Scientist: Which surface does this minibinder cover on the sulfurtransferase complex subunit TusD from Buchnera aphidicola?

The target sequence is: MIYTIIVMGSIYGTENAISAFLFSSFLLKIRKNNINNIFFYCDGVLNGNKMFYIAKDEHNLIDSWYYLSKEFSINLNICSSAAYRRGVIDDDMALDLGFLHGNLHSAFKLTGLGTLVKSIFSSDRVVQF

The starting binder is: GKTKFILVTDPESFIEALEELIEEAEEDDDSDEEIIDALKELVQAIKEDGTFDYEEFIKALDQ

Colleague: It covers a largely hydrophobic helix face, including target Leu22, Phe23 and Phe26, and the neighbouring strand from Arg125 to Phe129. The binder's three helices meet the target's helical surface, and its strand pairs with the target's through backbone hydrogen bonds. All structures and effects here come from computational prediction, not measurement.

Scientist: What does p.Glu24Leu do, in the binder's first helix?

Colleague: Predicted binding is about the same. Glu24 hydrogen-bonds to target Tyr3 and Asn33 and forms a salt bridge with Arg125. Leucine gives these up and only grazes the area, while binder Lys4 gains contact with Arg125. Those polar links seem dispensable, and the starting design remains the running best.

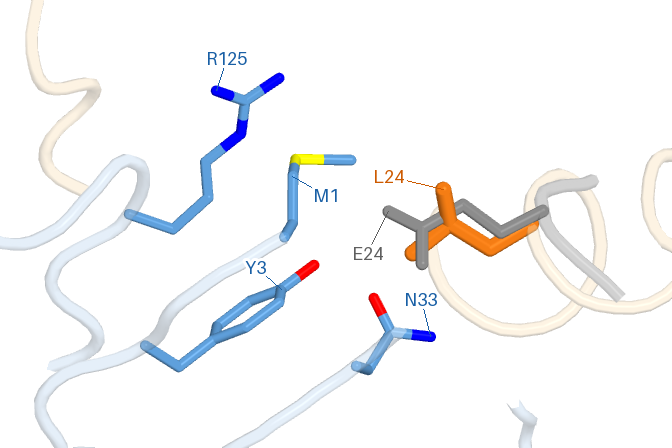
The p.Glu24Leu site with target Met1, Tyr3, Asn33 and Arg125, with the old side chain gray, the new one orange and target residues blue. In every panel, a dashed line is a polar contact in that particular model; the text follows the consensus of the predictions, so the two can differ.

Scientist: And p.Phe14Leu+p.Ala25Asp+p.Leu39Asp, across the first two helices?

Colleague: That candidate is predicted to bind far worse, with no reliable placement on the target. Originally, Phe14 rests against target Ser19, Phe23 and Phe129, Ala25 against Ile30, and Leu39 against Phe26. Shrinking one side chain and putting two charges against hydrophobic surface could all hurt, but their effects can't be separated.

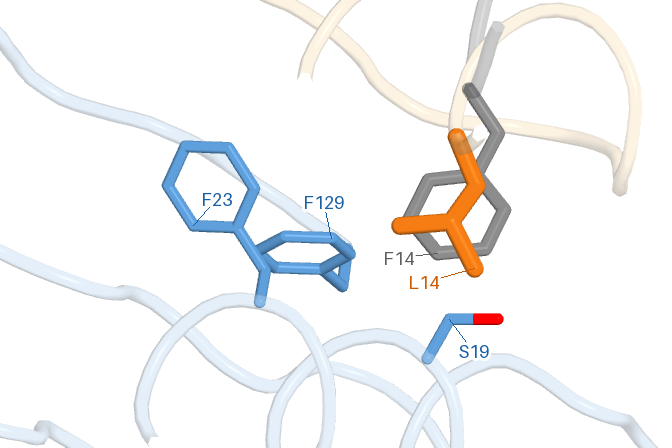
The p.Phe14Leu site with target Ser19, Phe23 and Phe129.

Scientist: How does p.Leu42Met fare in the second helix?

Colleague: It makes no real difference to predicted binding. Methionine lies against target Phe26 as leucine does, though binder Ile58 loses contact with target Phe21. Either of these similarly sized hydrophobic side chains apparently serves.

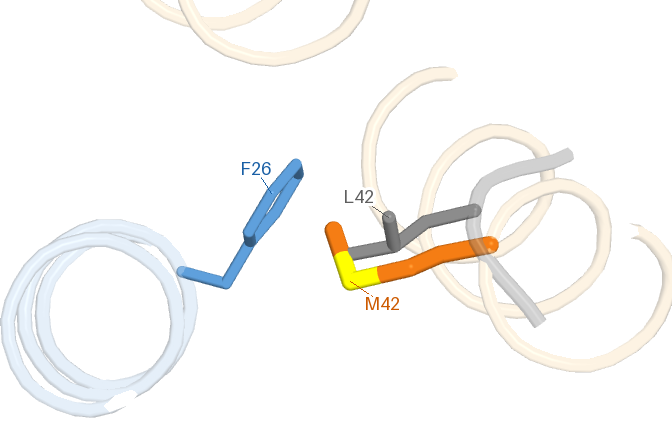
The p.Leu42Met site with target Phe26.

Scientist: What about p.Leu21Arg in the first helix?

Colleague: The prediction is far worse binding. Leu21 nestles among target Phe23, Leu27 and Ile30, and with arginine no dependable complex emerges. A long, charged side chain probably can't be buried among those nonpolar neighbours.

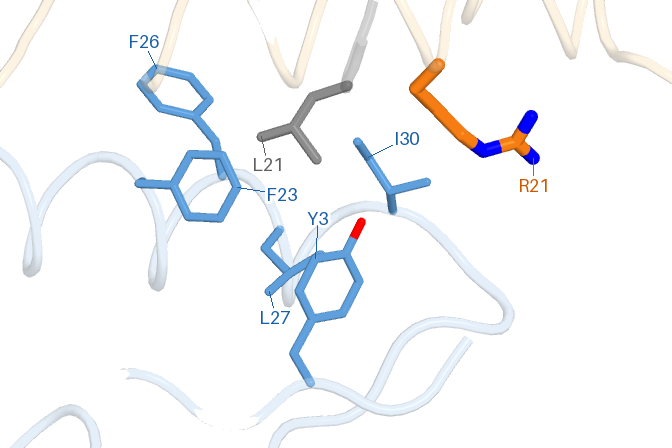
The p.Leu21Arg variant overlaid on the earlier pose, with target Tyr3, Phe23, Phe26, Leu27 and Ile30.

Scientist: What happens with p.Glu24Phe?

Colleague: It is predicted to bind about as well as the running best. The ring trades glutamate's hydrogen bonds and salt bridge for contact with target Met1, and binder Lys4 again meets target Arg125. The position tolerates hydrophobic bulk without evident benefit.

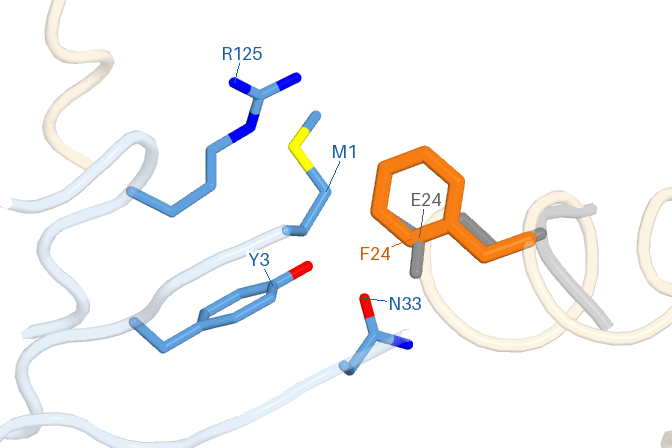
The p.Glu24Phe site with target Met1, Tyr3, Asn33 and Arg125.

Scientist: And p.Leu18Gln, also in the first helix?

Colleague: This is predicted to bind far worse, and its position on the target becomes uncertain. Leu18 only brushes target Phe23, so direct contact hardly explains the loss. It may support the binder's own hydrophobic core, which a polar amide would disturb.

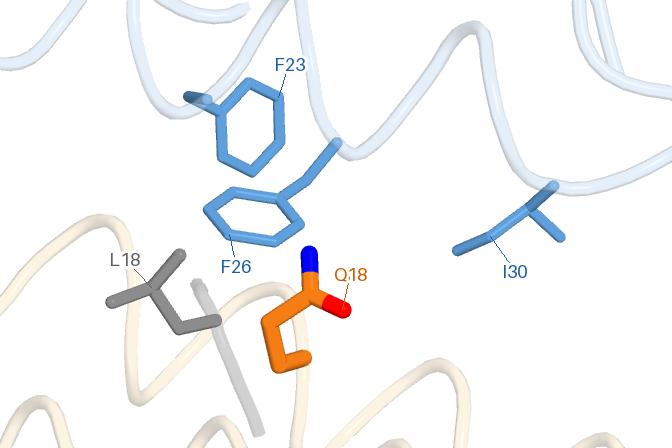
The p.Leu18Gln variant overlaid on the earlier pose, with target Phe23, Phe26 and Ile30.

Scientist: What comes of p.Phe5Ser+p.Val8Asn+p.Leu21Gln, in the strand and first helix?

Colleague: Far worse predicted binding, without a trustworthy arrangement. In the running best, Phe5 covers target Ile120 and Val126, while Val8 touches Phe129 and pairs its backbone with Gln128. Leu21 fills its nonpolar patch. All three become polar, which likely undermines the packing, though none can be singled out.

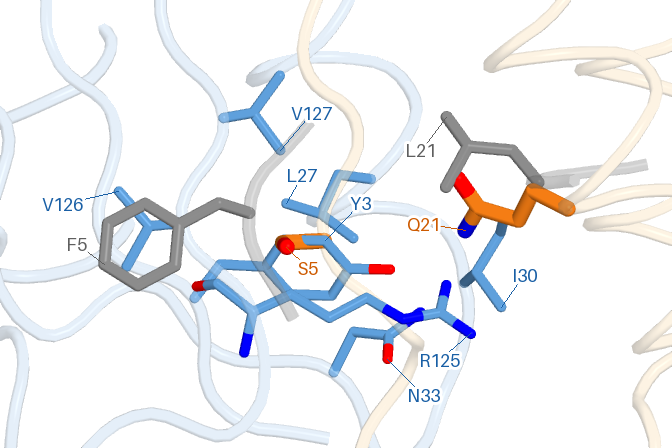
The p.Leu21Gln and p.Phe5Ser sites overlaid on the earlier pose, with target residues including Leu27, Ile30 and Val126.

Scientist: How about p.Phe14Asn?

Colleague: Asparagine there is predicted to bind far worse, leaving no convincing complex. Phe14 spans target Phe23 on the helix and Phe129 on the strand. A small amide presumably can't replace that broad nonpolar contact.

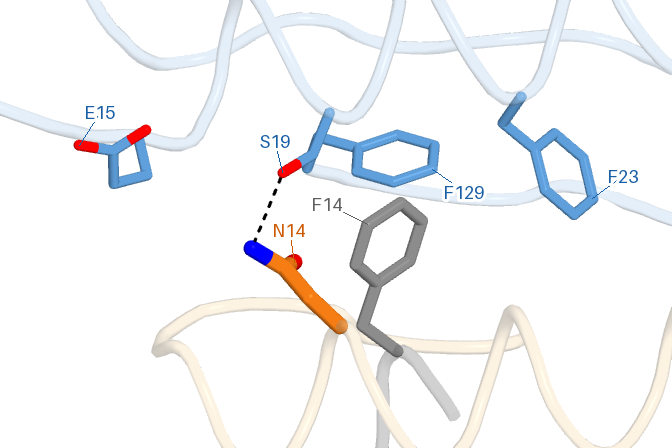
The p.Phe14Asn site with target Glu15, Ser19, Phe23 and Phe129.

Scientist: And p.Ala17Gln, one helical turn along?

Colleague: Again the candidate is predicted to bind far worse, with its placement unresolved. Ala17 sets its methyl group against target Phe23. Glutamine may be too large for that space, too polar, or both.

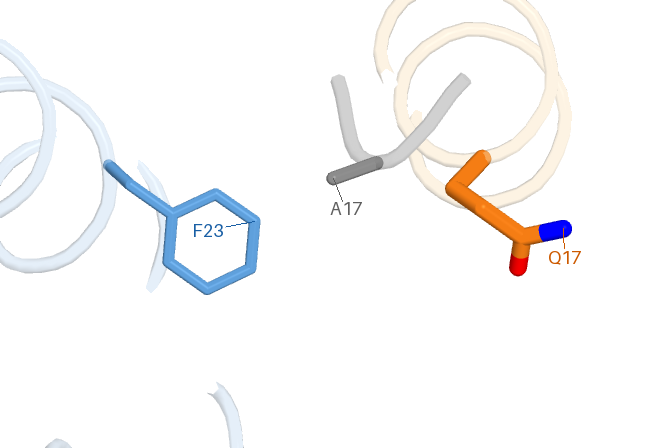
The p.Ala17Gln variant overlaid on the earlier pose, with target Phe23.

Scientist: What does p.Ile35Tyr do in the second helix?

Colleague: It is predicted to bind worse. Like isoleucine, tyrosine touches target Phe26 and Lys29, and it adds a hydrogen bond to the Phe26 backbone. The contacts don't explain the decline, although the larger ring may fit less comfortably.

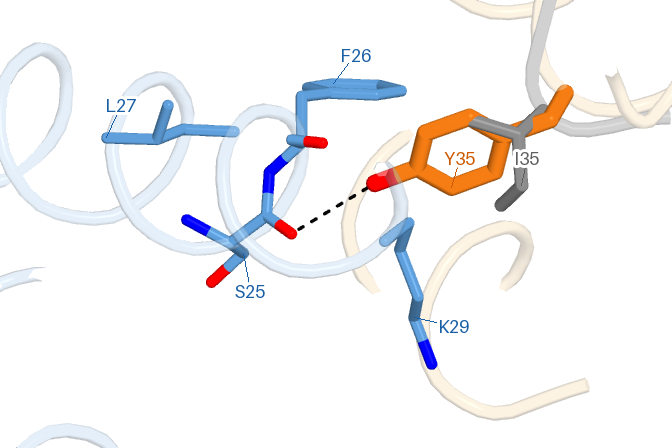
The p.Ile35Tyr site with target Ser25, Phe26, Leu27 and Lys29.

Scientist: What about p.Phe5Tyr+p.Ile6Leu+p.Leu39Lys, in the strand and second helix?

Colleague: Together they are predicted to bind far worse, and no credible pose remains. Binder Ile6 normally pairs its backbone with target Val126 and Gln128 and touches Val127, next to Phe5's hydrophobic contacts. Replacing Leu39 with a charge beside target Phe26 is a plausible cause, but the two subtler substitutions could contribute.

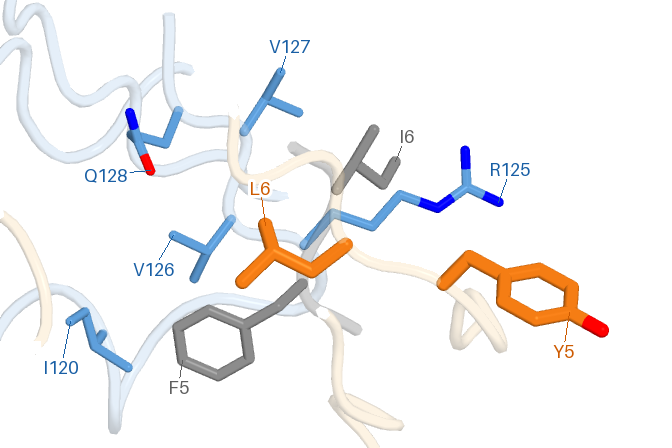
The p.Ile6Leu and p.Phe5Tyr sites with target Ile120 and Arg125 through Gln128.

Scientist: And p.Leu21Val+p.Tyr54Gln+p.Ile58Thr, in the first and third helices?

Colleague: Predicted binding gets worse. Val21 keeps target Phe23 and Leu27 but no longer reaches Ile30. Gln54 keeps target Ile18, loses His59 and hydrogen-bonds to Glu15, while Thr58 retains isoleucine's contacts with target Phe21 and His59. Three smaller side chains probably pack less fully, though each one's share is unknown.

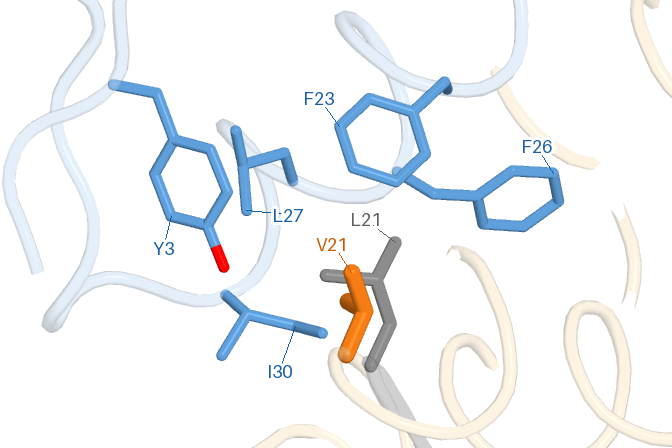
The p.Leu21Val site with target Tyr3, Phe23, Phe26, Leu27 and Ile30.

Scientist: How does p.Phe14Arg compare?

Colleague: It is predicted to bind far worse, with no well-defined docking. Arginine offers more bulk than asparagine, but brings a charge to the spot beside target Phe23 and Phe129. Both results suggest this site needs nonpolar surface.

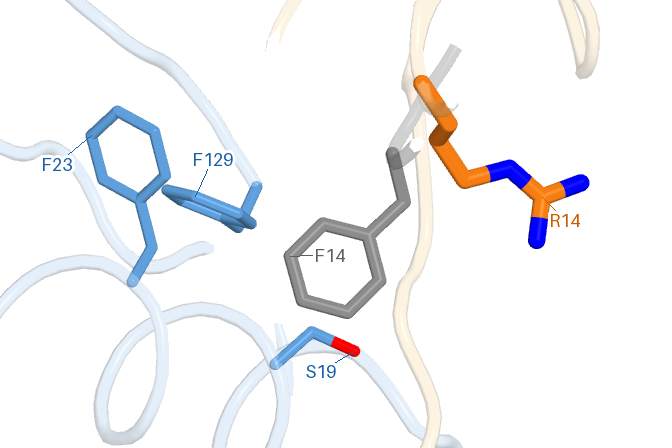
The p.Phe14Arg variant overlaid on the earlier pose, with target Ser19, Phe23 and Phe129.

Scientist: What about p.Ala25Gly?

Colleague: Predicted binding is essentially unchanged. Alanine rests on target Ile30, whereas glycine scarcely reaches it, so that methyl group seems to contribute little. The starting design is still the running best.

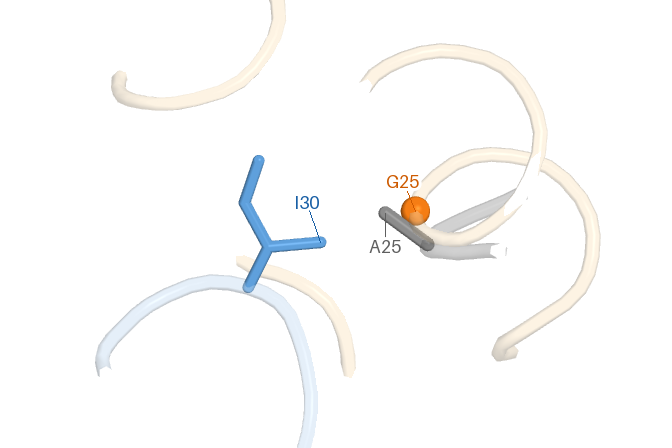
The p.Ala25Gly site with target Ile30.

Scientist: And p.Phe52Tyr, in the loop before the third helix?

Colleague: This candidate is predicted to bind better and becomes the running best. The ring keeps its contact with target Leu22, and the added hydroxyl hydrogen-bonds to Ser19. Binder Thr51 also gains a hydrogen bond to target Glu15. Tyrosine seems to suit a spot where nonpolar and polar surfaces meet.

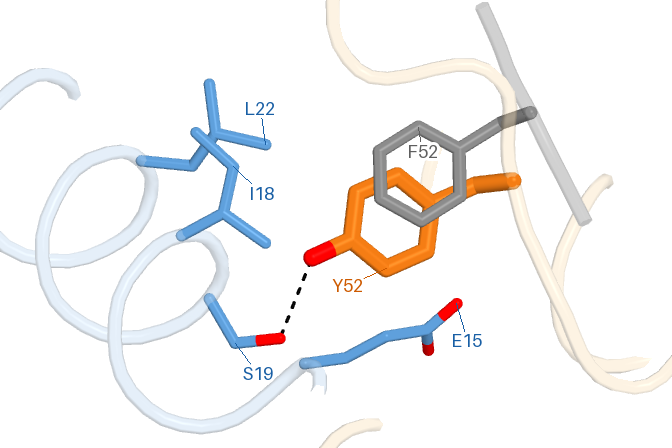
The p.Phe52Tyr site with target Glu15, Ile18, Ser19 and Leu22.

Scientist: With Tyr52 in place, what does p.Glu55Ser do in the third helix?

Colleague: It is predicted to bind worse, so glutamate stays. In the running best, Glu55 only skims target His59, and serine makes no lasting target contact. The bond from binder Thr51 to target Glu15 also disappears, suggesting an indirect effect on the nearby loop.

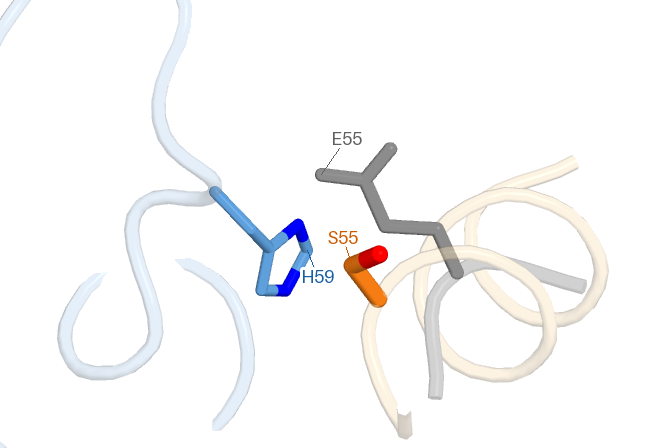
The p.Glu55Ser site with target His59.

Scientist: And p.Glu24Asp?

Colleague: Better binding is predicted, and it joins Tyr52 in the running best. Aspartate preserves glutamate's links to target Met1, Tyr3, Asn33 and Arg125, and adds packing against Asn33. Binder Glu20, Leu21 and Tyr54 gain contact with target Arg125, Tyr3 and Phe21, respectively. Since leucine and phenylalanine changed little here, the gain may reflect a closer fit around the shorter side chain more than charge itself.

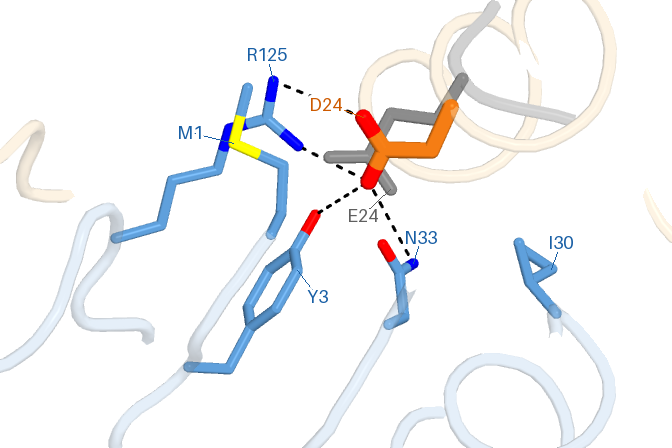
The p.Glu24Asp site with target Met1, Tyr3, Ile30, Asn33 and Arg125.

Scientist: What about p.Thr3Leu+p.Phe5Trp+p.Asp30Arg, in the strand and two loops?

Colleague: The combination is predicted to bind better and is kept. Leu3 loses threonine's hydrogen bond to the target Ser123 backbone, but packs against Val126 as well as Arg125. Trp5 retains target Ile120 and Val126, reaches target Ile6 and hydrogen-bonds to Gln128. Arg30 touches target Arg31, replacing a salt bridge with neighbouring like charges. Elsewhere, binder Asp24 gains a salt bridge to target Lys32, and binder Ile6 loses contact with target Val127. Broader strand packing may outweigh the losses, but no single substitution can take the credit.

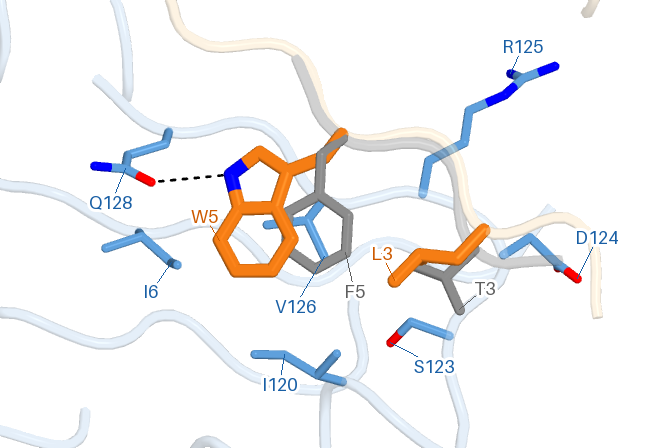
The p.Thr3Leu and p.Phe5Trp sites with target residues including Ile6, Ile120, Arg125, Val126 and Gln128.

Scientist: Which design is best overall?

Colleague: The one carrying p.Thr3Leu+p.Phe5Trp+p.Glu24Asp+p.Asp30Arg+p.Phe52Tyr. It is predicted to bind far better than the start, with a confidently modelled interface.

Its sequence is: GKLKWILVTDPESFIEALEELIEDAEEDDRSDEEIIDALKELVQAIKEDGTYDYEEFIKALDQ

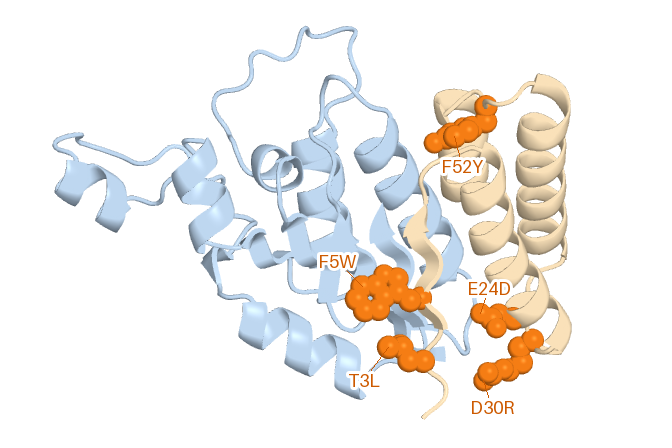
The whole final complex, with the target pale blue, the binder pale orange and side chains that differ from the start as orange spheres.

Scientist: So what does this target want from a binder?

Colleague: The predictions favor a hydrophobic centre. Binder Phe14, a small Ala17 and Leu21 surround target Phe23, with Leu18 probably supporting them. Binder Ala38, Leu39, Leu42, Phe57 and Leu61 cover target Phe26, and methionine also serves at 42. Alongside, binder residues 4, 6 and 8 pair their backbones with the target strand, where Leu3 and Trp5 are favored as part of a set with Arg30.

At the edges, the predictions favor tyrosine at binder position 52, a short acid at 24 and retaining Glu55. They argue against polar or charged replacements at binder positions 14, 17, 18 and 21, tyrosine at 35, and shrinking 21, 54 and 58 together.